# Reshaping a nanobody against a PemK/MazF family toxin

The target is a type II toxin-antitoxin system PemK/MazF family toxin from Leclercia adecarboxylata: MTQKTTNSSSTPAKHKQYPLPALGSIVLAAFPEDPSPVPGDKPVLPKDRPALVLKVDKIGGNVTVAYGTSQKVDPGNIYPTEFVVSPTDIDFEYTGLLKKTKFDVGHIVTLPYTSEFFTVPRKRQGKPIPTTPRIGILSLSYLSDIQKANGNAAKK

The starting binder is a nanobody: QVQLQESGGGLVQPGGSLRLSCAASGRTSYDDVDGWFRQAPGKGREFVASITLLLGDTDYTDSVKGRFTISRDNAKNTMYLQMNNLKPEDTATYYCARSDSSDGGRRPEDYQHWGQGTQVTVSS

Computed backbone of the complex, before any changes:
């Protein structure tokens, strides 16, 4: 599977660099959306989405992530490169997710782990003030699902 | 504390097959890389194969490509090395190893945890 690397800016960074997350972390990422092609329409603002951290580049300050979505998560809509995290899973509470989510290991991107591409979650009542984009972590029970999806993404 | 234990070594004829196992206990992390190394008498430890925990990506030294397959049973926390078409030059003590860093590579120095070794002897 072709992986698209999003280059870091070559100019001095104007964005906060966050401490790099552990592999398997779920982080809140800005999901770029296409601007409207219709003149006069308002641009569509980036939508924040959960993203699964698959690789970390400690020297460059980058992470490689798979974006998550809660859309098209029924069994007939799951590609072989995808896997599902469900609220019925025993370890769902540690993910920081609110609903059934799929991640596509076949569509990954490498981004600087900065405020340009990642969002610190809003404070929730009764919870500590978040200081990084991390919202949770996948337990090791998902290893086989992740590896199967990755193996399917690597087929040529 | 990570502990590793190899099994499955033995005496086999050229062209034969063996499967090595490496049972792991203790801490397991997505950053882990599991590997197999071997050491023939009078030589240093040589990289054979590795597998990353999170993605299951594999790497092999050239002399074993197409003959050896590294794999992992995640539920058992056990790594395997399937060795086919064995040759006398494969004779060595085989060690499993684990690196705590996802950047673990081919050097023995990249790995912090080691098994005690299991002997593989390929002889007619």
């Amino acid at each position: 599977m072709t992986q698209k690397t999003t280059n870091s800016s070559s100019t001095p960074a104007k964005h906060k660099q966050y401490p790099l997350p552990a592999l398997g972390s779920i982080v809140l990422a800005a999901f770029p959306e296409d601007p409207s092609p219709v003149p006069g329409d308002k641009p569509v603002l980036p939508k924040d989405r959960p993203a699964l951290v698959l690789k970390v580049d400690k020297i460059g300050g980058n992470v490689t992530v798979a974006y998550g979505t809660s859309q098209k998560v029924d069994p007939g809509n799951i590609y072989p490169t995808e896997f599902v995290v469900s609220p019925t899973d025993i370890d769902f509470e540690y993910t920081g997710l609110l609903k059934k989510t799929k991640f596509d290991v076949g569509h990954i991107v490498t981004l600087p782990y900065t405020s340009e591409f990642f969002t610190v979650p809003r404070k929730r009542q009764g919870k500590p003030i978040p200081t990084t984009p991390r919202i949770g972590i996948l337990s090791l029970s998902y290893l086989s699902d992740i590896q199967k999806a990755n193996g399917n993404a690597a087929k040529k | 504390q990570v502990q590793l234990q190899e099994s499955g070594g033995g005496l086999v004829q050229p062209g034969g097959s063996l499967r090595l196992s490496c049972a792991a206990s203790g801490r397991t992390s997505y950053d882990d890389v599991d590997g197999w190394f071997r050491q023939a008498p009078g030589k240093g430890r040589e990289f054979v194969a590795s597998i990353t925990l999170l993605l299951g990506d594999t790497d092999y030294t050239d002399s074993v490509k197409g003959r050896f397959t590294i794999s992992r049973d995640n539920a058992k926390n056990t790594m395997y090395l399937q060795m086919n078409n064995l040759k006398p030059e494969d004779t060595a003590t085989y060690y499993c190893a684990r690196s705590d860093s996802s950047d673990g590579g081919r050097r023995p120095e990249d790995y912090q945890h080691w098994g005690q070794g299991t002997q593989v002897t390929v002889s007619s």

The site spans a target helix (Leu140 to Asn150), strand residues Gly24 and Val53 to Val56, and nearby loop residues including Leu23, Lys58, Leu138 and Ser139. The nanobody meets it mainly through its CDR1 and CDR2 loops and framework Asn74. Numbering is sequential along each chain, not an antibody scheme.

All structures and binding changes here are computed predictions, not measurements. Each design is built on and compared with the best so far, called the working design. Headings and swaps name binder residues.

## Design 1: Asn52, His53 and Gln55

Q: Do asparagine in place of Thr52, histidine in place of Leu53 and glutamine in place of Leu55 give the target a stronger predicted partner?

A: No, a far weaker one, with no reliable pose. In the starting CDR2, Thr52 grazes target Gln147, Leu53 rests on target Leu143, and Leu55 lies against target Leu54, Lys55 and Asn150. Making both leucines polar may cost nonpolar packing, but no swap is isolated.

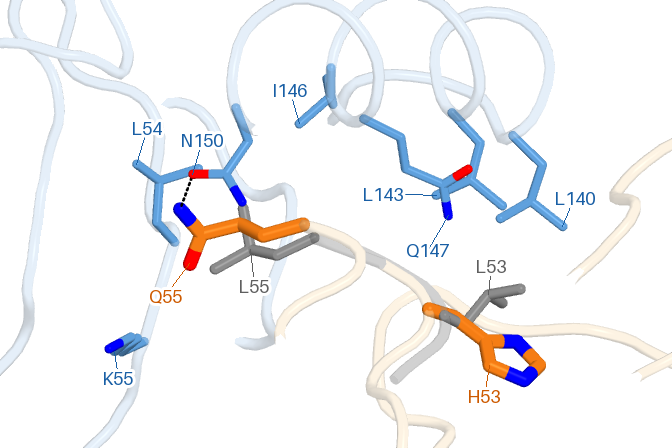
Gln55 and His53 near target Leu54, Lys55, Leu143 and Gln147, with old side chains gray, new ones orange and target residues blue. Each close-up shows one of several predicted models, with close polar atoms joined by dashes; some don't hold up in repeat predictions, and the text doesn't count them.

## Design 2: Asn55

Q: Is asparagine in place of Leu55 expected to bind the target worse?

A: Yes, far worse, and the complex cannot be modelled with confidence. Leu55 combines side-chain packing with a backbone hydrogen bond to target Asn150. Asparagine is similar in size but polar, which suggests that leucine's nonpolar surface matters.

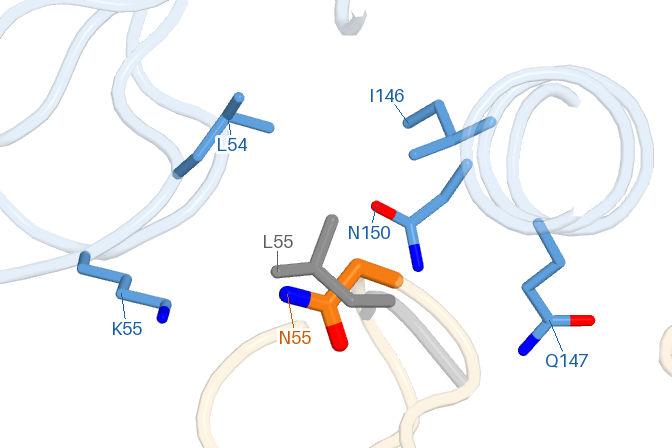
Asparagine in place of Leu55, near target Leu54, Lys55 and Asn150.

## Design 3: Trp28, Met31 and Tyr53

Q: Tighter or looser predicted binding with tryptophan in place of Thr28, methionine in place of Asp31 and tyrosine in place of Leu53?

A: Much looser, with no dependable pose. The original residues touch target Leu140, Leu23 and Leu143, respectively. Every replacement is larger, so crowding is plausible, though its source is unclear.

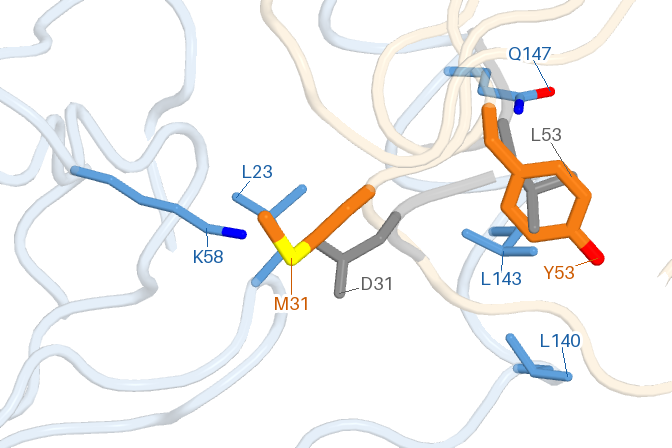
Tyr53 and Met31 near target Leu23, Leu143 and Gln147.

## Design 4: Asn54

Q: Is asparagine in place of Leu54 positive, negative or null for predicted affinity?

A: Null, most likely, so the working design stays. The binder's Leu54 packs against target Leu23, Leu54 and Ile146. Asparagine keeps the Leu23 contact and hydrogen-bonds to the backbone of target Leu54, while binder Tyr30 picks up Ile146. These gains may offset the lost packing.

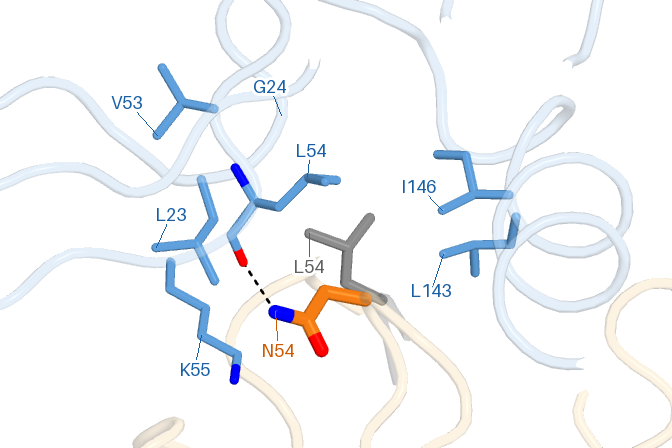
Asparagine in place of binder Leu54, near target Leu23, Leu54 and Ile146.

## Design 5: Asp30, Leu31 and Tyr55

Q: Do aspartate in place of Tyr30, leucine in place of Asp31 and tyrosine in place of Leu55 make a stronger predicted partner?

A: No, a far weaker one, without a trustworthy pose. Tyr30 lies among target Leu23, Gly24, Leu138, Ser139, Leu140 and Leu143, hydrogen-bonding to the backbones of Leu138 and Ser139. A small charged residue should suit this largely nonpolar pocket poorly, but losing Leu55 could also explain the drop.

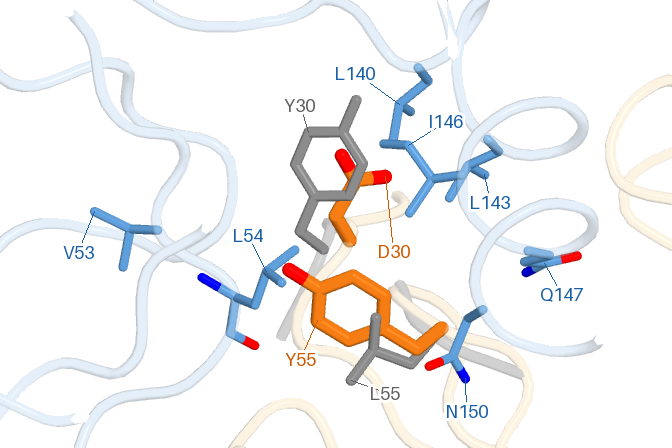
Asp30 and Tyr55, laid onto the earlier design's pose, near target Leu54, Leu140, Leu143 and Asn150.

## Design 6: Trp30 and Glu54

Q: With tryptophan in place of Tyr30 and glutamate in place of Leu54, is binding expected to be worse?

A: Yes, far worse. Tryptophan reaches further, to target Ile137, Tyr142 and Ile146, but loses the hydrogen bond to target Ser139. Glu54 retains target Leu54 while giving up Leu23 and Ile146. Charge in these nonpolar surroundings may be costly, although either swap could contribute.

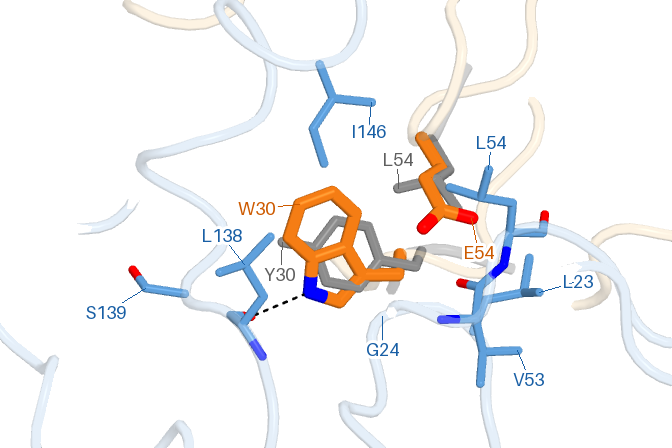
Trp30 and Glu54 near target Leu23, Leu54, Ser139 and Ile146.

## Design 7: Glu31, Thr33 and Ala102

Q: Tighter or looser predicted binding with glutamate in place of Asp31, threonine in place of Val33 and alanine in place of Ser102?

A: Tighter, and this becomes the working design. Glu31 keeps aspartate's contact with target Leu23 and adds a hydrogen bond to its backbone, perhaps through longer reach. Position 33 makes no lasting target contact, and CDR3 position 102 only brushes Leu23, before and after. The new bond is a plausible cause, but the swaps share the credit.

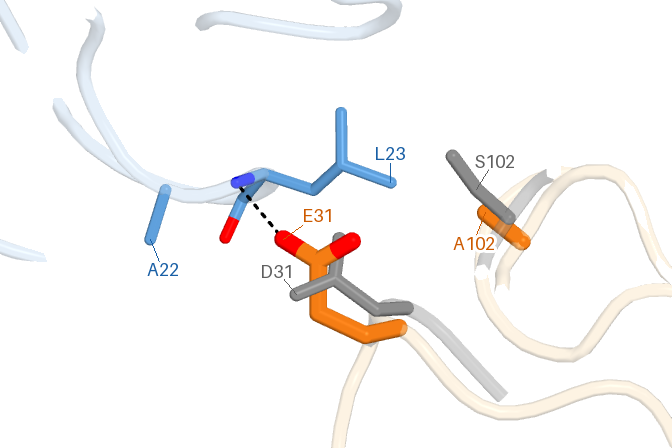
Glu31 and Ala102 near target Ala22 and Leu23.

## Design 8: Trp30

Q: How does tryptophan in place of Tyr30, on its own, rate for predicted affinity: positive, negative or null?

A: Negative, most likely, so Tyr30 stays. Tryptophan keeps tyrosine's packing partners and adds target Ile146, but again loses the hydrogen bond to target Ser139. The larger ring may fit awkwardly: touching more of the target need not help.

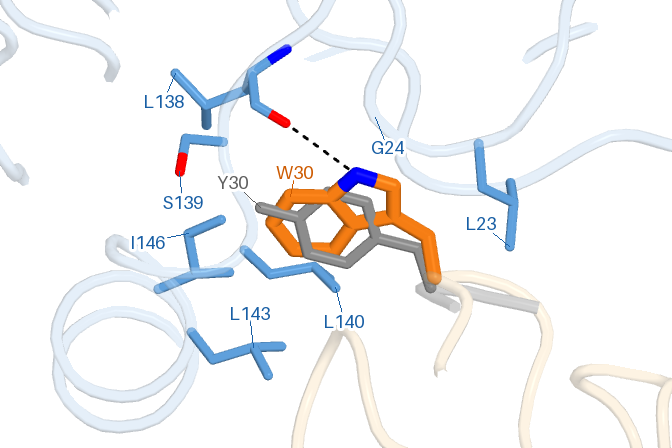
Tryptophan in place of Tyr30, among target Leu23, Leu138, Ser139, Leu143 and Ile146.

## Design 9: Leu56

Q: Does leucine in place of Gly56 give the target a stronger predicted partner?

A: Yes, a stronger one, and Leu56 joins the working design. Glycine hardly reaches target Gln147, whereas leucine packs against it. Binder Asp57 also trades its hydrogen bond to target Asn150 for a salt bridge with target Lys55. The gain may come from the added packing, the charge pairing or both.

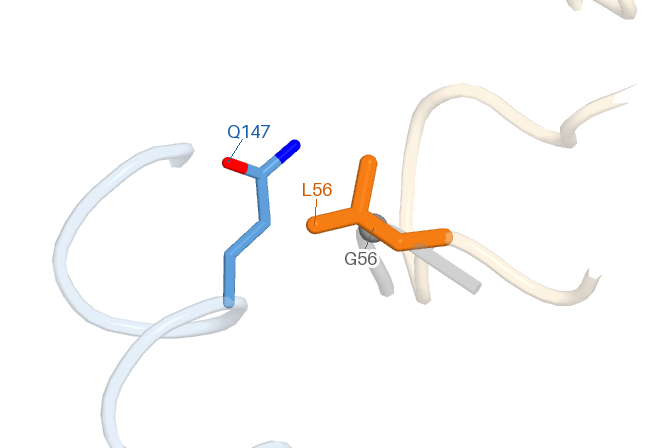
Leucine in place of Gly56, beside target Gln147.

## Design 10: Val53 and His101

Q: Are valine in place of Leu53 and histidine in place of Ser101 expected to make binding worse?

A: No, it is about equal, and neither swap is kept here. Valine preserves the packing on target Leu143 and the backbone hydrogen bond to target Gln147, so a smaller aliphatic side chain seems sufficient. Histidine, like serine, only skims target Lys58.

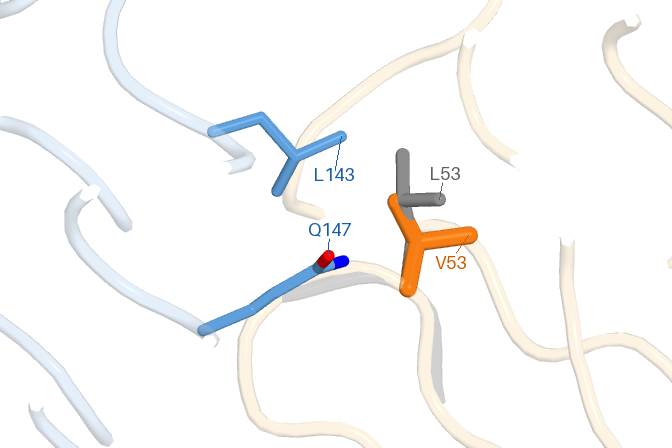
Valine in place of Leu53, beside target Leu143 and Gln147.

## Design 11: Phe53, Ile56 and Tyr101

Q: Tighter or looser predicted binding with phenylalanine in place of Leu53, isoleucine in place of Leu56 and tyrosine in place of Ser101?

A: Much looser. Phe53 keeps the backbone bond to target Gln147 but loses target Leu143. Ile56 still meets Gln147, and Tyr101 remains marginal. Binder Thr28 loses target Leu140, and binder Asp57 loses its salt bridge. A ring at 53 may shift the loop, though the other swaps cannot be excluded.

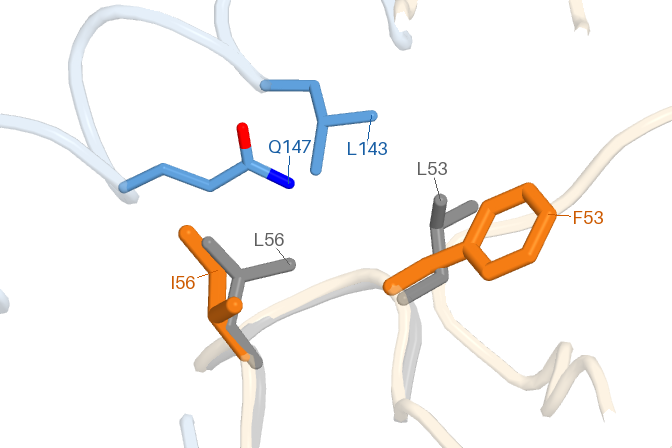
Phe53 and Ile56 near target Leu143 and Gln147.

## Design 12: Val54, Gln102 and Asn103

Q: Are valine in place of Leu54, glutamine in place of Ala102 and asparagine in place of Asp103 positive, negative or null for predicted affinity?

A: Strongly negative, most likely. Valine only grazes the patch that leucine packs against, perhaps because it is too short. Gln102 and Asn103 merely brush target Lys58, and a negative charge near that lysine is gone. Binder Thr28 loses target Leu140, and binder Asn74 loses its hydrogen bond to target Ser144.

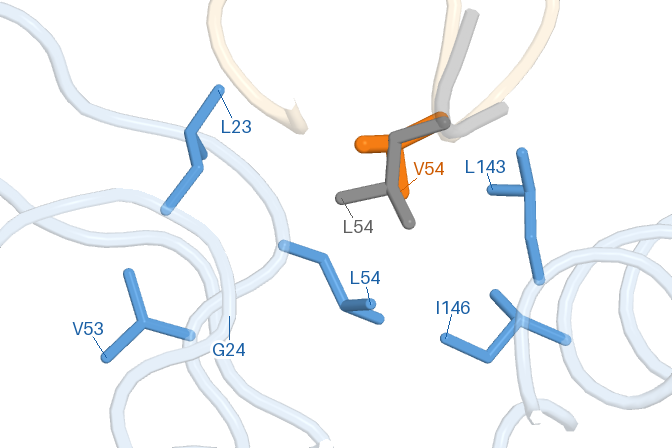
Valine in place of binder Leu54, near target Leu23, Leu54 and Ile146.

## Design 13: Asp31 and Phe56

Q: Do aspartate in place of Glu31 and phenylalanine in place of Leu56 make a stronger predicted partner?

A: No, a far weaker one. Aspartate still touches target Leu23 but loses the bond to its backbone. Phe56 packs against target Gln147 as leucine does, while binder Asn74 loses its bond to target Ser144. This fits a benefit from glutamate's reach, but the bulky ring may also hurt.

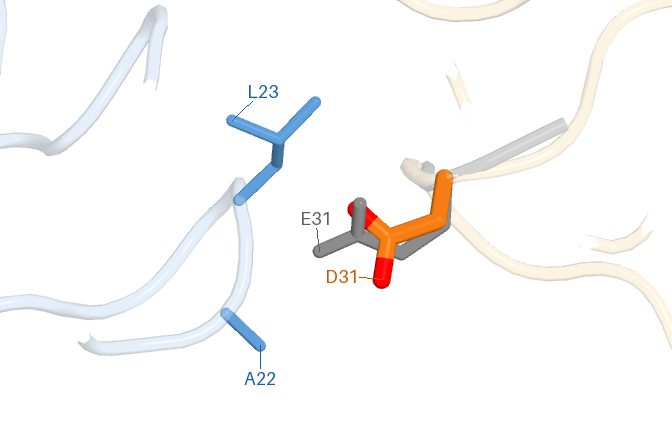
Aspartate in place of Glu31, beside target Ala22 and Leu23.

## Design 14: Glu55

Q: Is glutamate in place of Leu55 expected to bind the target worse?

A: Yes, far worse, and no convincing pose emerges. Glutamate could in principle pair with target Lys55, but any such attraction apparently cannot replace leucine's packing on target Leu54, Lys55 and Asn150.

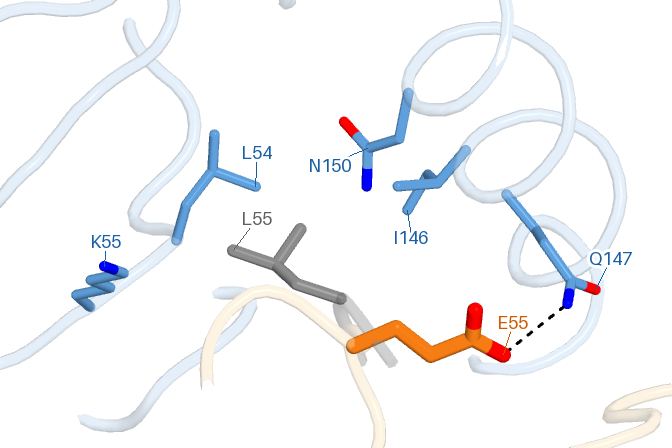
Glutamate in place of Leu55, near target Leu54, Lys55 and Asn150.

## Design 15: Phe30 and Val53

Q: Tighter or looser predicted binding with phenylalanine in place of Tyr30 and valine in place of Leu53?

A: Tighter, and both swaps enter the working design. Phenylalanine stays in the pocket but gives up tyrosine's hydrogen bonds and a contact with target Ile146. Val53 keeps leucine's contacts, and binder Thr28 loses target Leu140. The contacts alone do not explain the gain. Valine's neutral showing in design 10 hints that the pocket prefers a ring without a hydroxyl, but Phe30 is not tested alone.

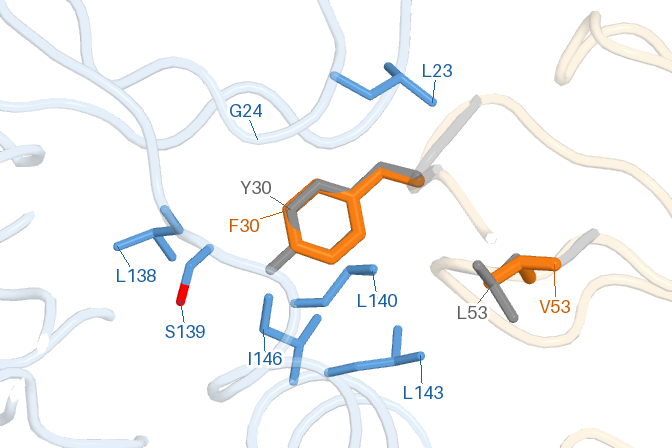
Phe30 and Val53 near target Leu23, Leu138, Leu140 and Leu143.

## Design 16: Asn30 and Leu102

Q: Are asparagine in place of Phe30 and leucine in place of Ala102 positive, negative or null for predicted affinity?

A: Strongly negative, most likely. Asn30 touches target Leu23 and hydrogen-bonds to its backbone but leaves the rest of the pocket. Leu102 gains packing on target Leu23, Val56 and Lys58, and binder Glu31 reaches target Ala22. The vacated pocket probably outweighs these additions, though neither swap is isolated.

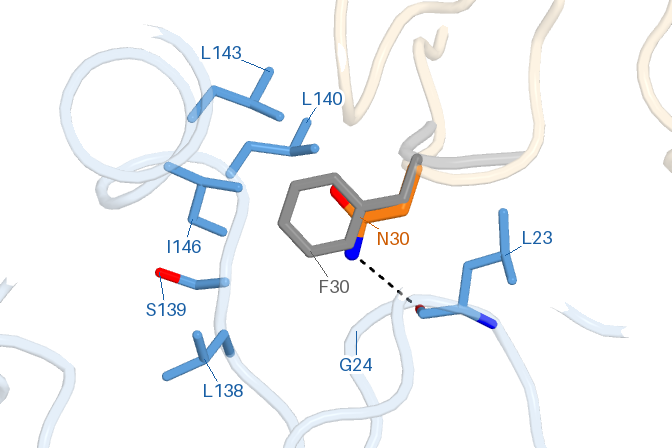
Asparagine in place of Phe30, near target Leu23, Leu138, Leu140 and Leu143.

## What this target wants from a binder

Design 15 is the best overall, predicted to bind far better than the start, with a confidently modelled interface. It carries the new binder residues Phe30, Glu31, Thr33, Val53, Leu56 and Ala102.

Its sequence: QVQLQESGGGLVQPGGSLRLSCAASGRTSFEDTDGWFRQAPGKGREFVASITVLLLDTDYTDSVKGRFTISRDNAKNTMYLQMNNLKPEDTATYYCARSDSADGGRRPEDYQHWGQGTQVTVSS

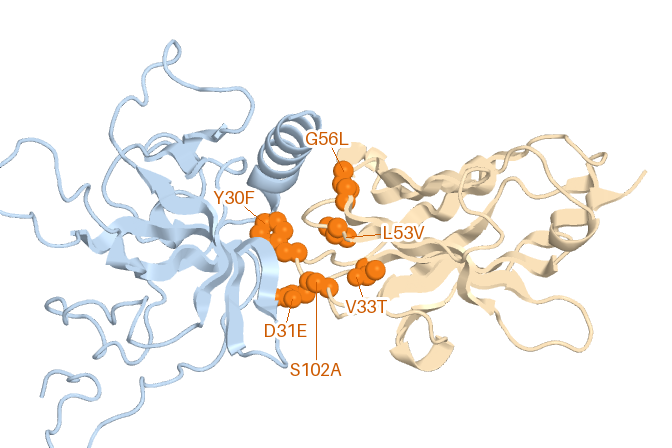
The whole final complex, with the target pale blue, the binder pale orange and side chains that differ from the start as orange spheres.

In CDR1, the predictions favor phenylalanine at 30, filling the pocket among target Leu23, Leu138, Leu140 and Leu143, and glutamate at 31, reaching the backbone of target Leu23.

In CDR2, they favor valine or leucine at 53 against target Leu143, leucine at 55 against target Leu54, Lys55 and Asn150, and leucine at 56 against target Gln147. Binder position 54 accepts leucine or asparagine. Around this core, binder Asp57 and Asp103 form salt bridges with target Lys55 and Lys58, and binder Asn74 hydrogen-bonds to target Ser144 and Gln147, though none of these three is swapped alone.

The predictions argue most clearly against asparagine or glutamate at 55 and tryptophan at 30. Small polar residues at 30, rings at 53 or 56, and valine or glutamate at 54 also look unfavorable, but that evidence comes only from combined swaps.